The site on this DUF4314 domain-containing protein posed a mixed chemical problem: a binder had to cover nonpolar side chains on a helix and nearby loops while finding partners for the charged and polar groups beside them.

Target sequence: MIDFTLVAKLKEQYPTGTRVQLIEMSDPYPVPPLTLGTIRLVDDIGQIHVRWDNGRTLPLNVVEDHFKTIK

Starting antibody Fv: VH: QVQLVQSGAEVKKPGASVKVSCKASGYTFTDERIHWVRQAPGQGLEWMGYIKPKNGYTKYAQNFQDRVTMTRDTSISTAYMELSRLRSDDTAVYYCARSRSYLVFVEGMDYWGQGTTVTVSS VL: DIVMSQSPSSLSASVGDRVTITCKSSQSLLFEILEKNFLAWYQQKPGKSPKLLIYWASTRASGVPDRFSGSGSGTDFTLTISSLQPEDFATYYCQQFWRSYTFGQGTKLEIK

Computed backbone of the complex, before any changes:
């Protein structure tokens, strides 16, 4: 069951243009730790799509991946 | 109907390895994590790690990191857990369990296999 | 890793009793952005696989009777069975599912 209220909260917290820094990613070929990126959007299943400054586009999962916003 | 069916009981000697299988059905195997959890006789549940079948990513509990390997074969919707250098205190029931991968699906370990008894004789 | 501690380790109760089991985590399980606690409760009967009862600290899994309720936030959590039934005698486990997965040691609920 998809809880769309959770997706709405993520979209509110992580709007397009938010700057982030990766700490740790749950992927065998991760974006390197400490890489910066810009959030493009949060999709309808809660994935956070990022344009990483190194050109990668792997999305973030807020539960599995560790990252922080930069301001 | 979601179902996880595990391979049969194993008897092993100390120093050997065991590989337990977990065949999934009733959902898209690559969408969800598969965990391995063991339970020694009379003891509680001990999380060993998980695999993400879509990309093969594994995360292991610290106690098992040097002895456990989790793999999968997506063509037959099957996950595997291999534990090496077995000791008598590895005697336990080994369970596979599913958890939902995305935030909107995170519901704990909602489906469990029937368990596989592994006995390590001294 | 996050340590999960349950209390009591065991208890005896009669059918119809109200039962409370507590669980404490060494770190907050509250994901503030979502206002969700990444805490689950499981029931296990002898010789059987565990069964998910509660997730997000207070949400009942599908098919779980409403006599089971979860409460708490942050580090302190409670499972309550409001009117114990014969089928509720089992061992209960709390579990954190924030990035790693750690179980409490279990609480055995026995018939008096």

All structures and outcomes were computed, not measured, so every effect on binding is a prediction. Numbering is sequential along each chain; H: and L: mark the antibody's heavy and light chains, and target residues have no prefix.

The first variant, H:Y102F in CDR-H3, was predicted to bind about as well as the starting design, which remained the running best. Phenylalanine lay against I45 and Q47 just as tyrosine had, suggesting that the hydroxyl added little.

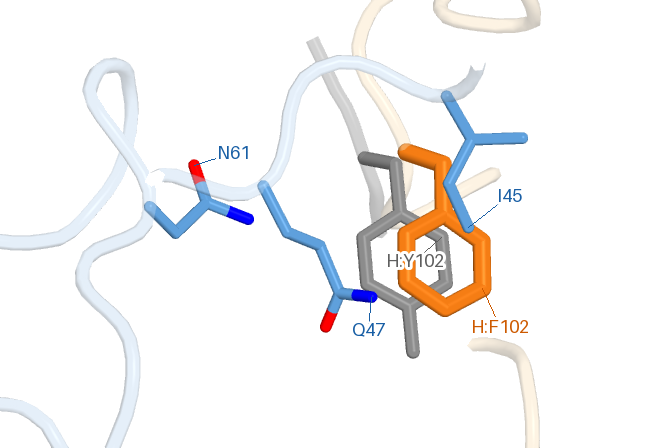
H:Y102F is shown near I45, Q47 and N61, with the old side chain gray, the new one orange and target residues blue. Here and below, any dashes link polar atoms that lie close in one sampled model; the description keeps to bonds found in a majority of the models.

L:L34I in CDR-L1 left predicted binding essentially unchanged and was not kept. Isoleucine preserved leucine's packing against L6 and L10 on the target helix and its backbone hydrogen bond to K9, and added packing against K9.

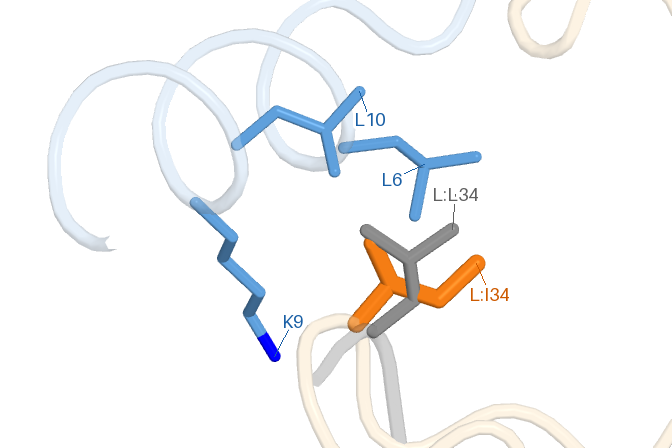
L:L34I is shown beside L6, K9 and L10.

A polar swap at the same position, L:L34Q, was predicted to weaken binding. Glutamine still met L6 but lost L10 and the backbone hydrogen bond to K9. Its amide probably suited this leucine surface poorly.

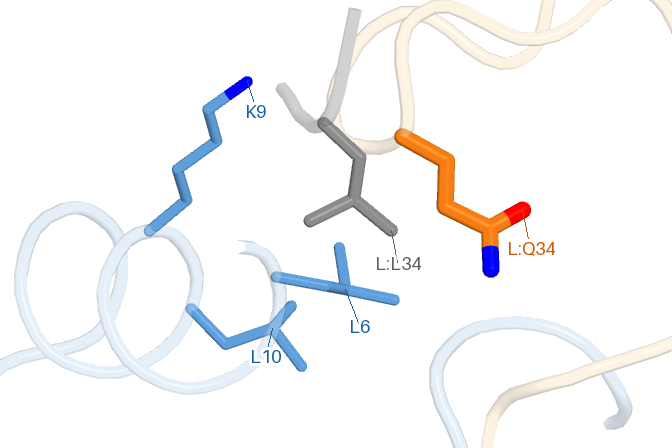
L:L34Q appears with L6, K9 and L10.

H:K52R/L:F97R, in CDR-H2 and CDR-L3, was about level with the running best by the score and was set aside. H:R52 kept a hydrogen bond to the S26 backbone but lost lysine's other bond to S26, along with its packing and salt bridge at E64. L:R97 only grazed V63 and E64, where phenylalanine had made no lasting contact. New hydrogen bonds, from H:Y50 to E64 and between the H:V104 and D3 backbones, may have offset the losses.

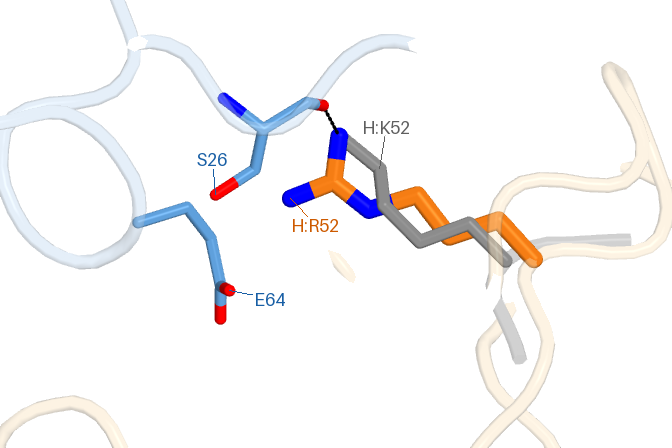
H:K52R is drawn with S26 and E64.

H:Y57H in CDR-H2 was predicted to bind worse. Histidine covered S26, D27 and P28 as tyrosine had and gained a hydrogen bond to S26, while H:K52 lost one to that residue. The smaller, more polar ring may have fitted this loop less well.

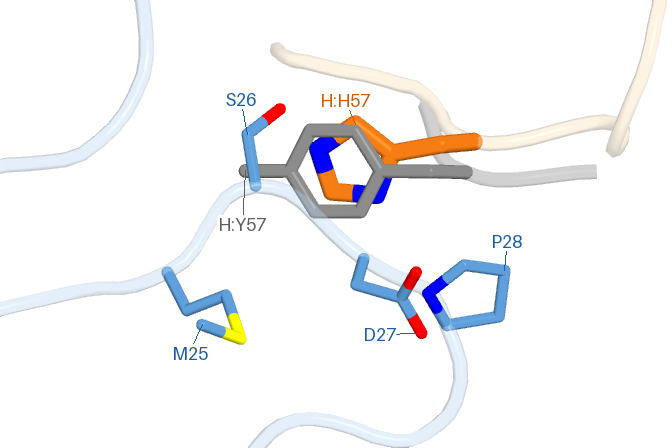
H:Y57H is shown with M25, S26, D27 and P28.

L:K36R in CDR-L1 was expected neither to help nor to hurt and was not carried forward. Arginine retained the packing against L6 and added a salt bridge to D3. The cost of pulling both charges from water may have cancelled their attraction.

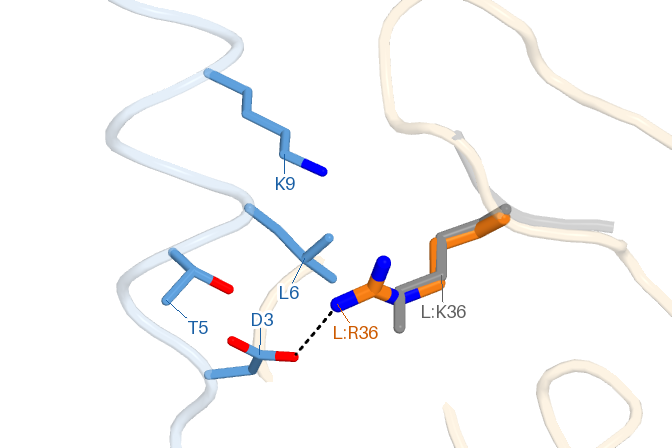
L:K36R appears near D3, T5, L6 and K9.

Histidine at that position, L:K36H, was predicted to destabilize the complex. The shorter side chain lost L6 and found no stable partner. CDR-H3 gained contacts with E64, I2 and I45, but these apparently did not compensate.

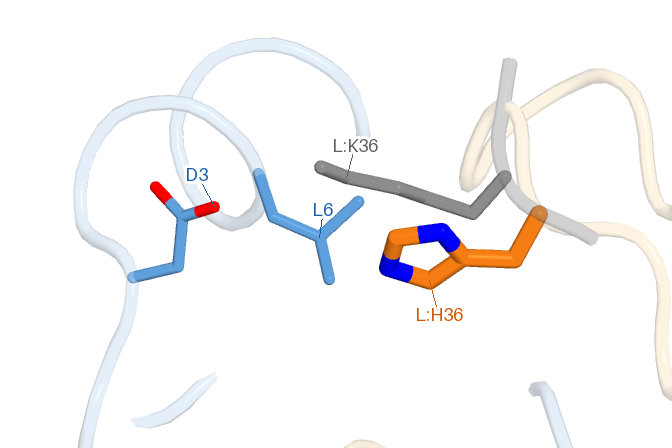
L:K36H is drawn beside D3 and L6.

The double swap H:N55M/L:K36F was inferior by the score. In CDR-H2, methionine stayed against P28 but gave up asparagine's hydrogen bond to D27, while L:F36 maintained contact with L6. Elsewhere, H:K52 lost a hydrogen bond to S26, and H:F105 parted from M1 and I2. The missing polar bonds were a plausible cause, though neither swap could be blamed alone.

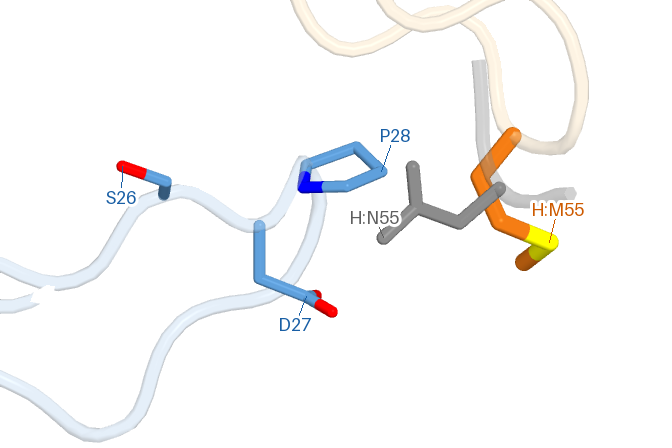
H:N55M is shown with S26, D27 and P28.

H:Y102R/H:F105W, both in CDR-H3, was expected to hurt binding. Arginine abandoned tyrosine's packing against I45 and Q47 and only brushed E64. Tryptophan kept phenylalanine's contacts with M1 and I2 and added a hydrogen bond to the M1 backbone. Since phenylalanine had been tolerated at H:102, losing the ring there was a reasonable suspect, but the swaps were not tested separately.

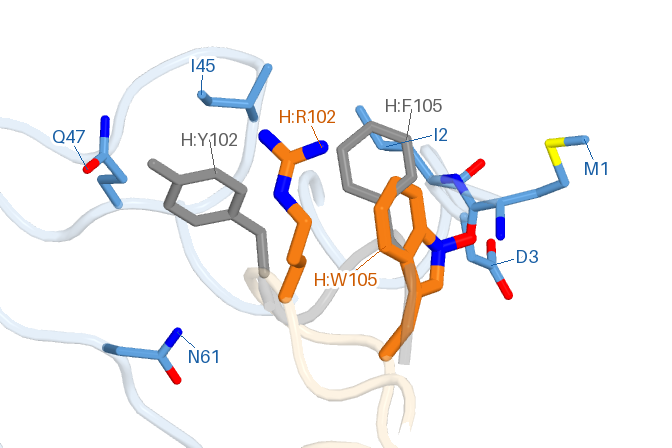
H:Y102R/H:F105W appears with M1, I2, D3, I45, Q47 and N61.

With L:L34V, the antibody was predicted to bind worse. Like glutamine, valine retained L6 but lost L10 and the backbone hydrogen bond to K9. Taken with the isoleucine result, this suggested that the position needed sufficient reach as well as nonpolar character.

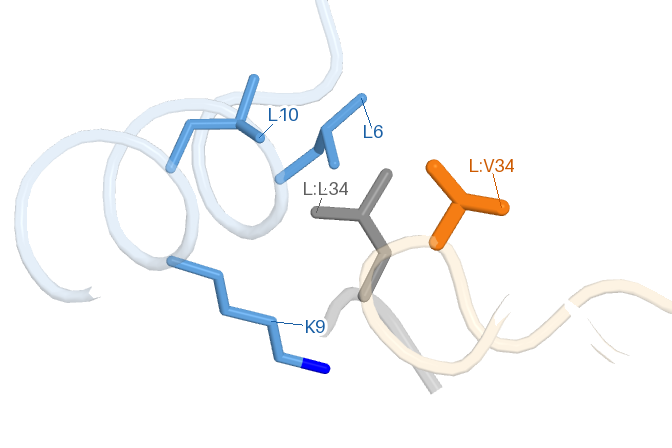
L:L34V is drawn with L6, K9 and L10.

H:L103V in CDR-H3 was predicted to strengthen binding and became the running best. Leucine had rested against L10 and V62, whereas valine met V63, and H:F105 lost contact with M1. These contacts did not explain the gain, although a compact, beta-branched residue may have let the loop settle more comfortably.

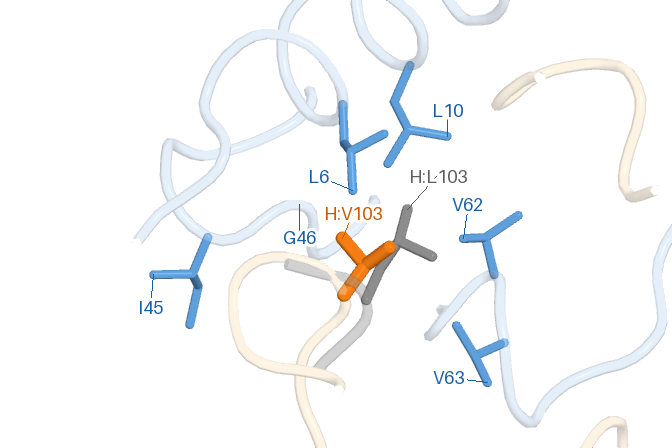
H:L103V is shown among L6, L10, I45, G46, V62 and V63.

Added to that design, L:F31H/L:W98L was superior by the score, and both swaps joined the running best. In CDR-L1, histidine only skimmed V62, against which phenylalanine had packed. Neither tryptophan nor leucine at L:98 in CDR-L3 touched the target consistently, but H:V103 gained contact with G46. Reduced bulk may have allowed neighboring loops to adjust, though the benefit could not be assigned to either swap.

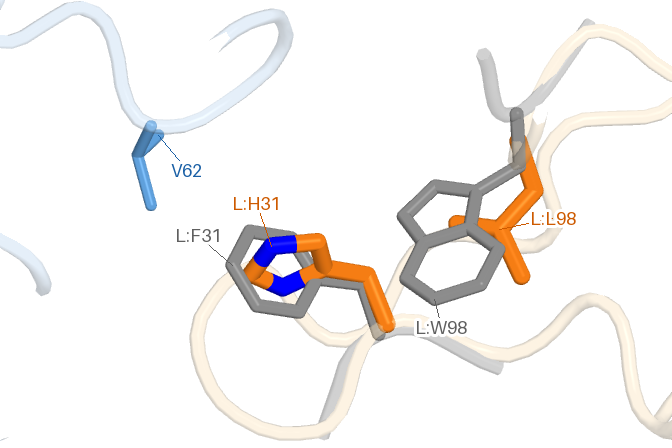
L:F31H/L:W98L appears with V62.

H:R33L in CDR-H1 was predicted to destabilize the complex relative to the new running best. Arginine had formed a salt bridge with E64; leucine, lacking a charge, made only a glancing contact. Packing of H:K52 against E64 and of H:V103 against G46 also disappeared, as did the L:L34 backbone bond to K9. The carboxylate appeared to need its positive partner here.

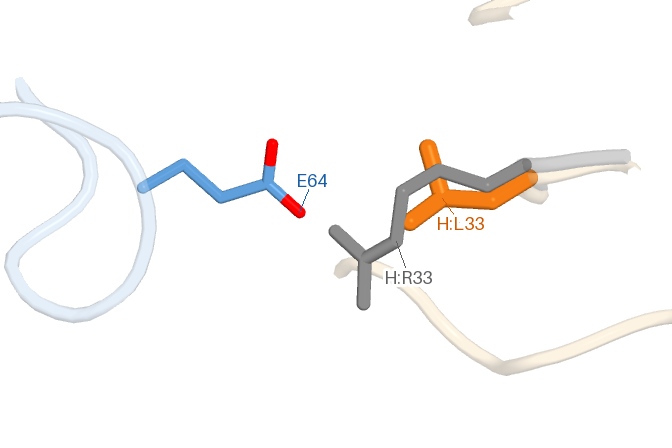
H:R33L is drawn beside E64.

H:Y57H, now made in the updated running best, was again predicted to weaken binding. Histidine still lay along S26, D27 and P28, but H:K52 once more lost a hydrogen bond to S26, and H:V103 left G46 and V63. The recurrence suggested that tyrosine helped to hold the polar contacts around S26 in place.

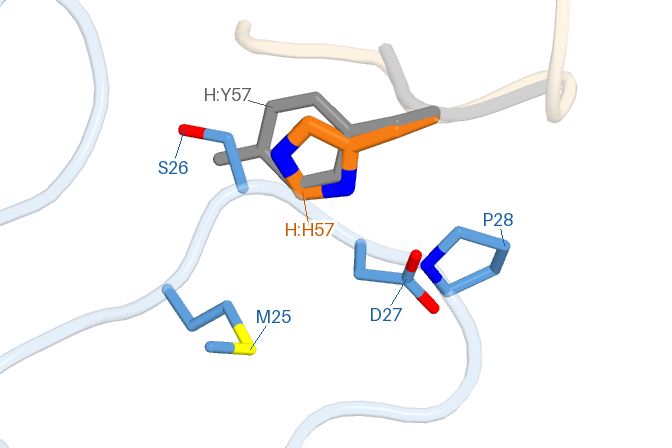
H:Y57H appears alongside M25, S26, D27 and P28.

L:I33Y in CDR-L1 was inferior to the running best by the score. Tyrosine met Q13 and Y14, as isoleucine had, and H:V103 gained contact with V62. The contacts offered no clear reason for the decline.

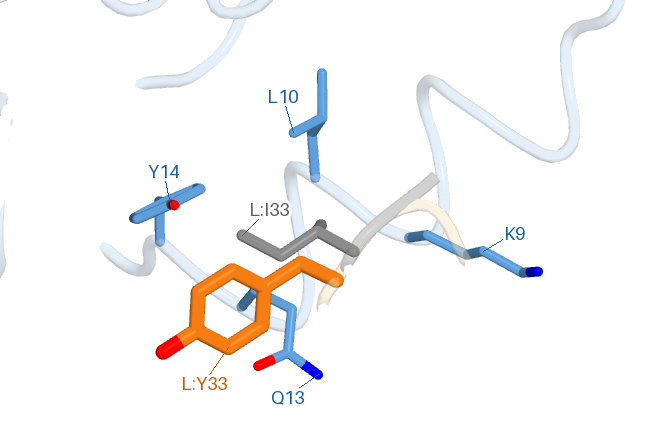
L:I33Y is shown near K9, L10, Q13 and Y14.

H:V104P in CDR-H3 was predicted to stabilize the complex and was kept. In the running best, valine had packed against I2, V7 and I45 and shared a backbone hydrogen bond with D3. Proline preserved that bond and the V7 and I45 contacts while exchanging I2 for F4. H:F105 also reached F4, and H:V103 shifted from G46 and V63 to L6. Proline's ring restricts the backbone yet leaves its carbonyl free to accept a hydrogen bond, so it may have held the loop in a shape suited to the helix.

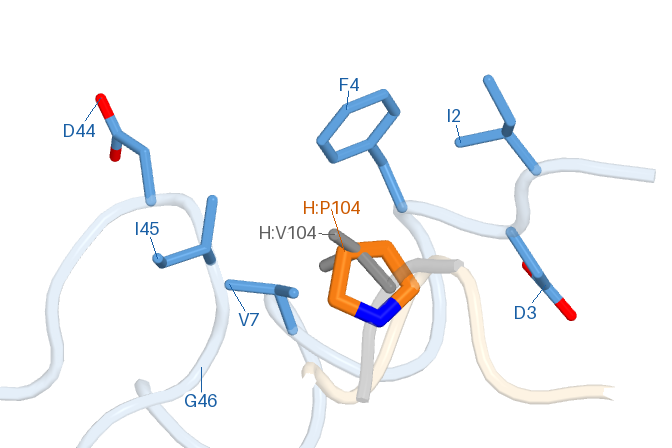
H:V104P is drawn with I2, D3, F4, V7 and I45.

The best design overall combined H:L103V/H:V104P with L:F31H/L:W98L and was predicted to bind far better than the start, with a confidently modeled interface.

Final sequence: VH: QVQLVQSGAEVKKPGASVKVSCKASGYTFTDERIHWVRQAPGQGLEWMGYIKPKNGYTKYAQNFQDRVTMTRDTSISTAYMELSRLRSDDTAVYYCARSRSYVPFVEGMDYWGQGTTVTVSS VL: DIVMSQSPSSLSASVGDRVTITCKSSQSLLHEILEKNFLAWYQQKPGKSPKLLIYWASTRASGVPDRFSGSGSGTDFTLTISSLQPEDFATYYCQQFLRSYTFGQGTKLEIK

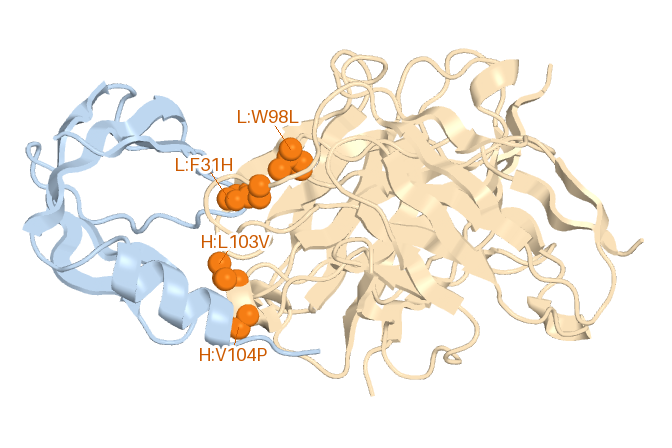
The whole final complex is shown with the target pale blue, the binder pale orange and the side chains that differ from the start as orange spheres.

For this target, the predictions favored closely fitted nonpolar side chains over the helix and I45. In CDR-H3, that meant valine at H:103 against L6 and L10 and proline at H:104 against F4, V7 and I45, flanked by aromatic rings at H:102 and H:105. In the light chain, they favored leucine or isoleucine at L:34, isoleucine over tyrosine at L:33, and a long cation at L:36 near L6 and D3. L:H31, which hydrogen-bonded to the V62 backbone in the final model, was supported only as a pair with L:L98.

On the polar side, the favored designs placed positive charges at H:33 and H:52 beside E64, asparagine at H:55 beside D27, and tyrosine at H:57 along S26 to P28. The predictions argued against removing the charge at H:33, shortening L:34 or making it polar, and placing histidine at H:57 or L:36. Less certainly, they also disfavored giving up the ring at H:102 or the hydrogen bond at H:55.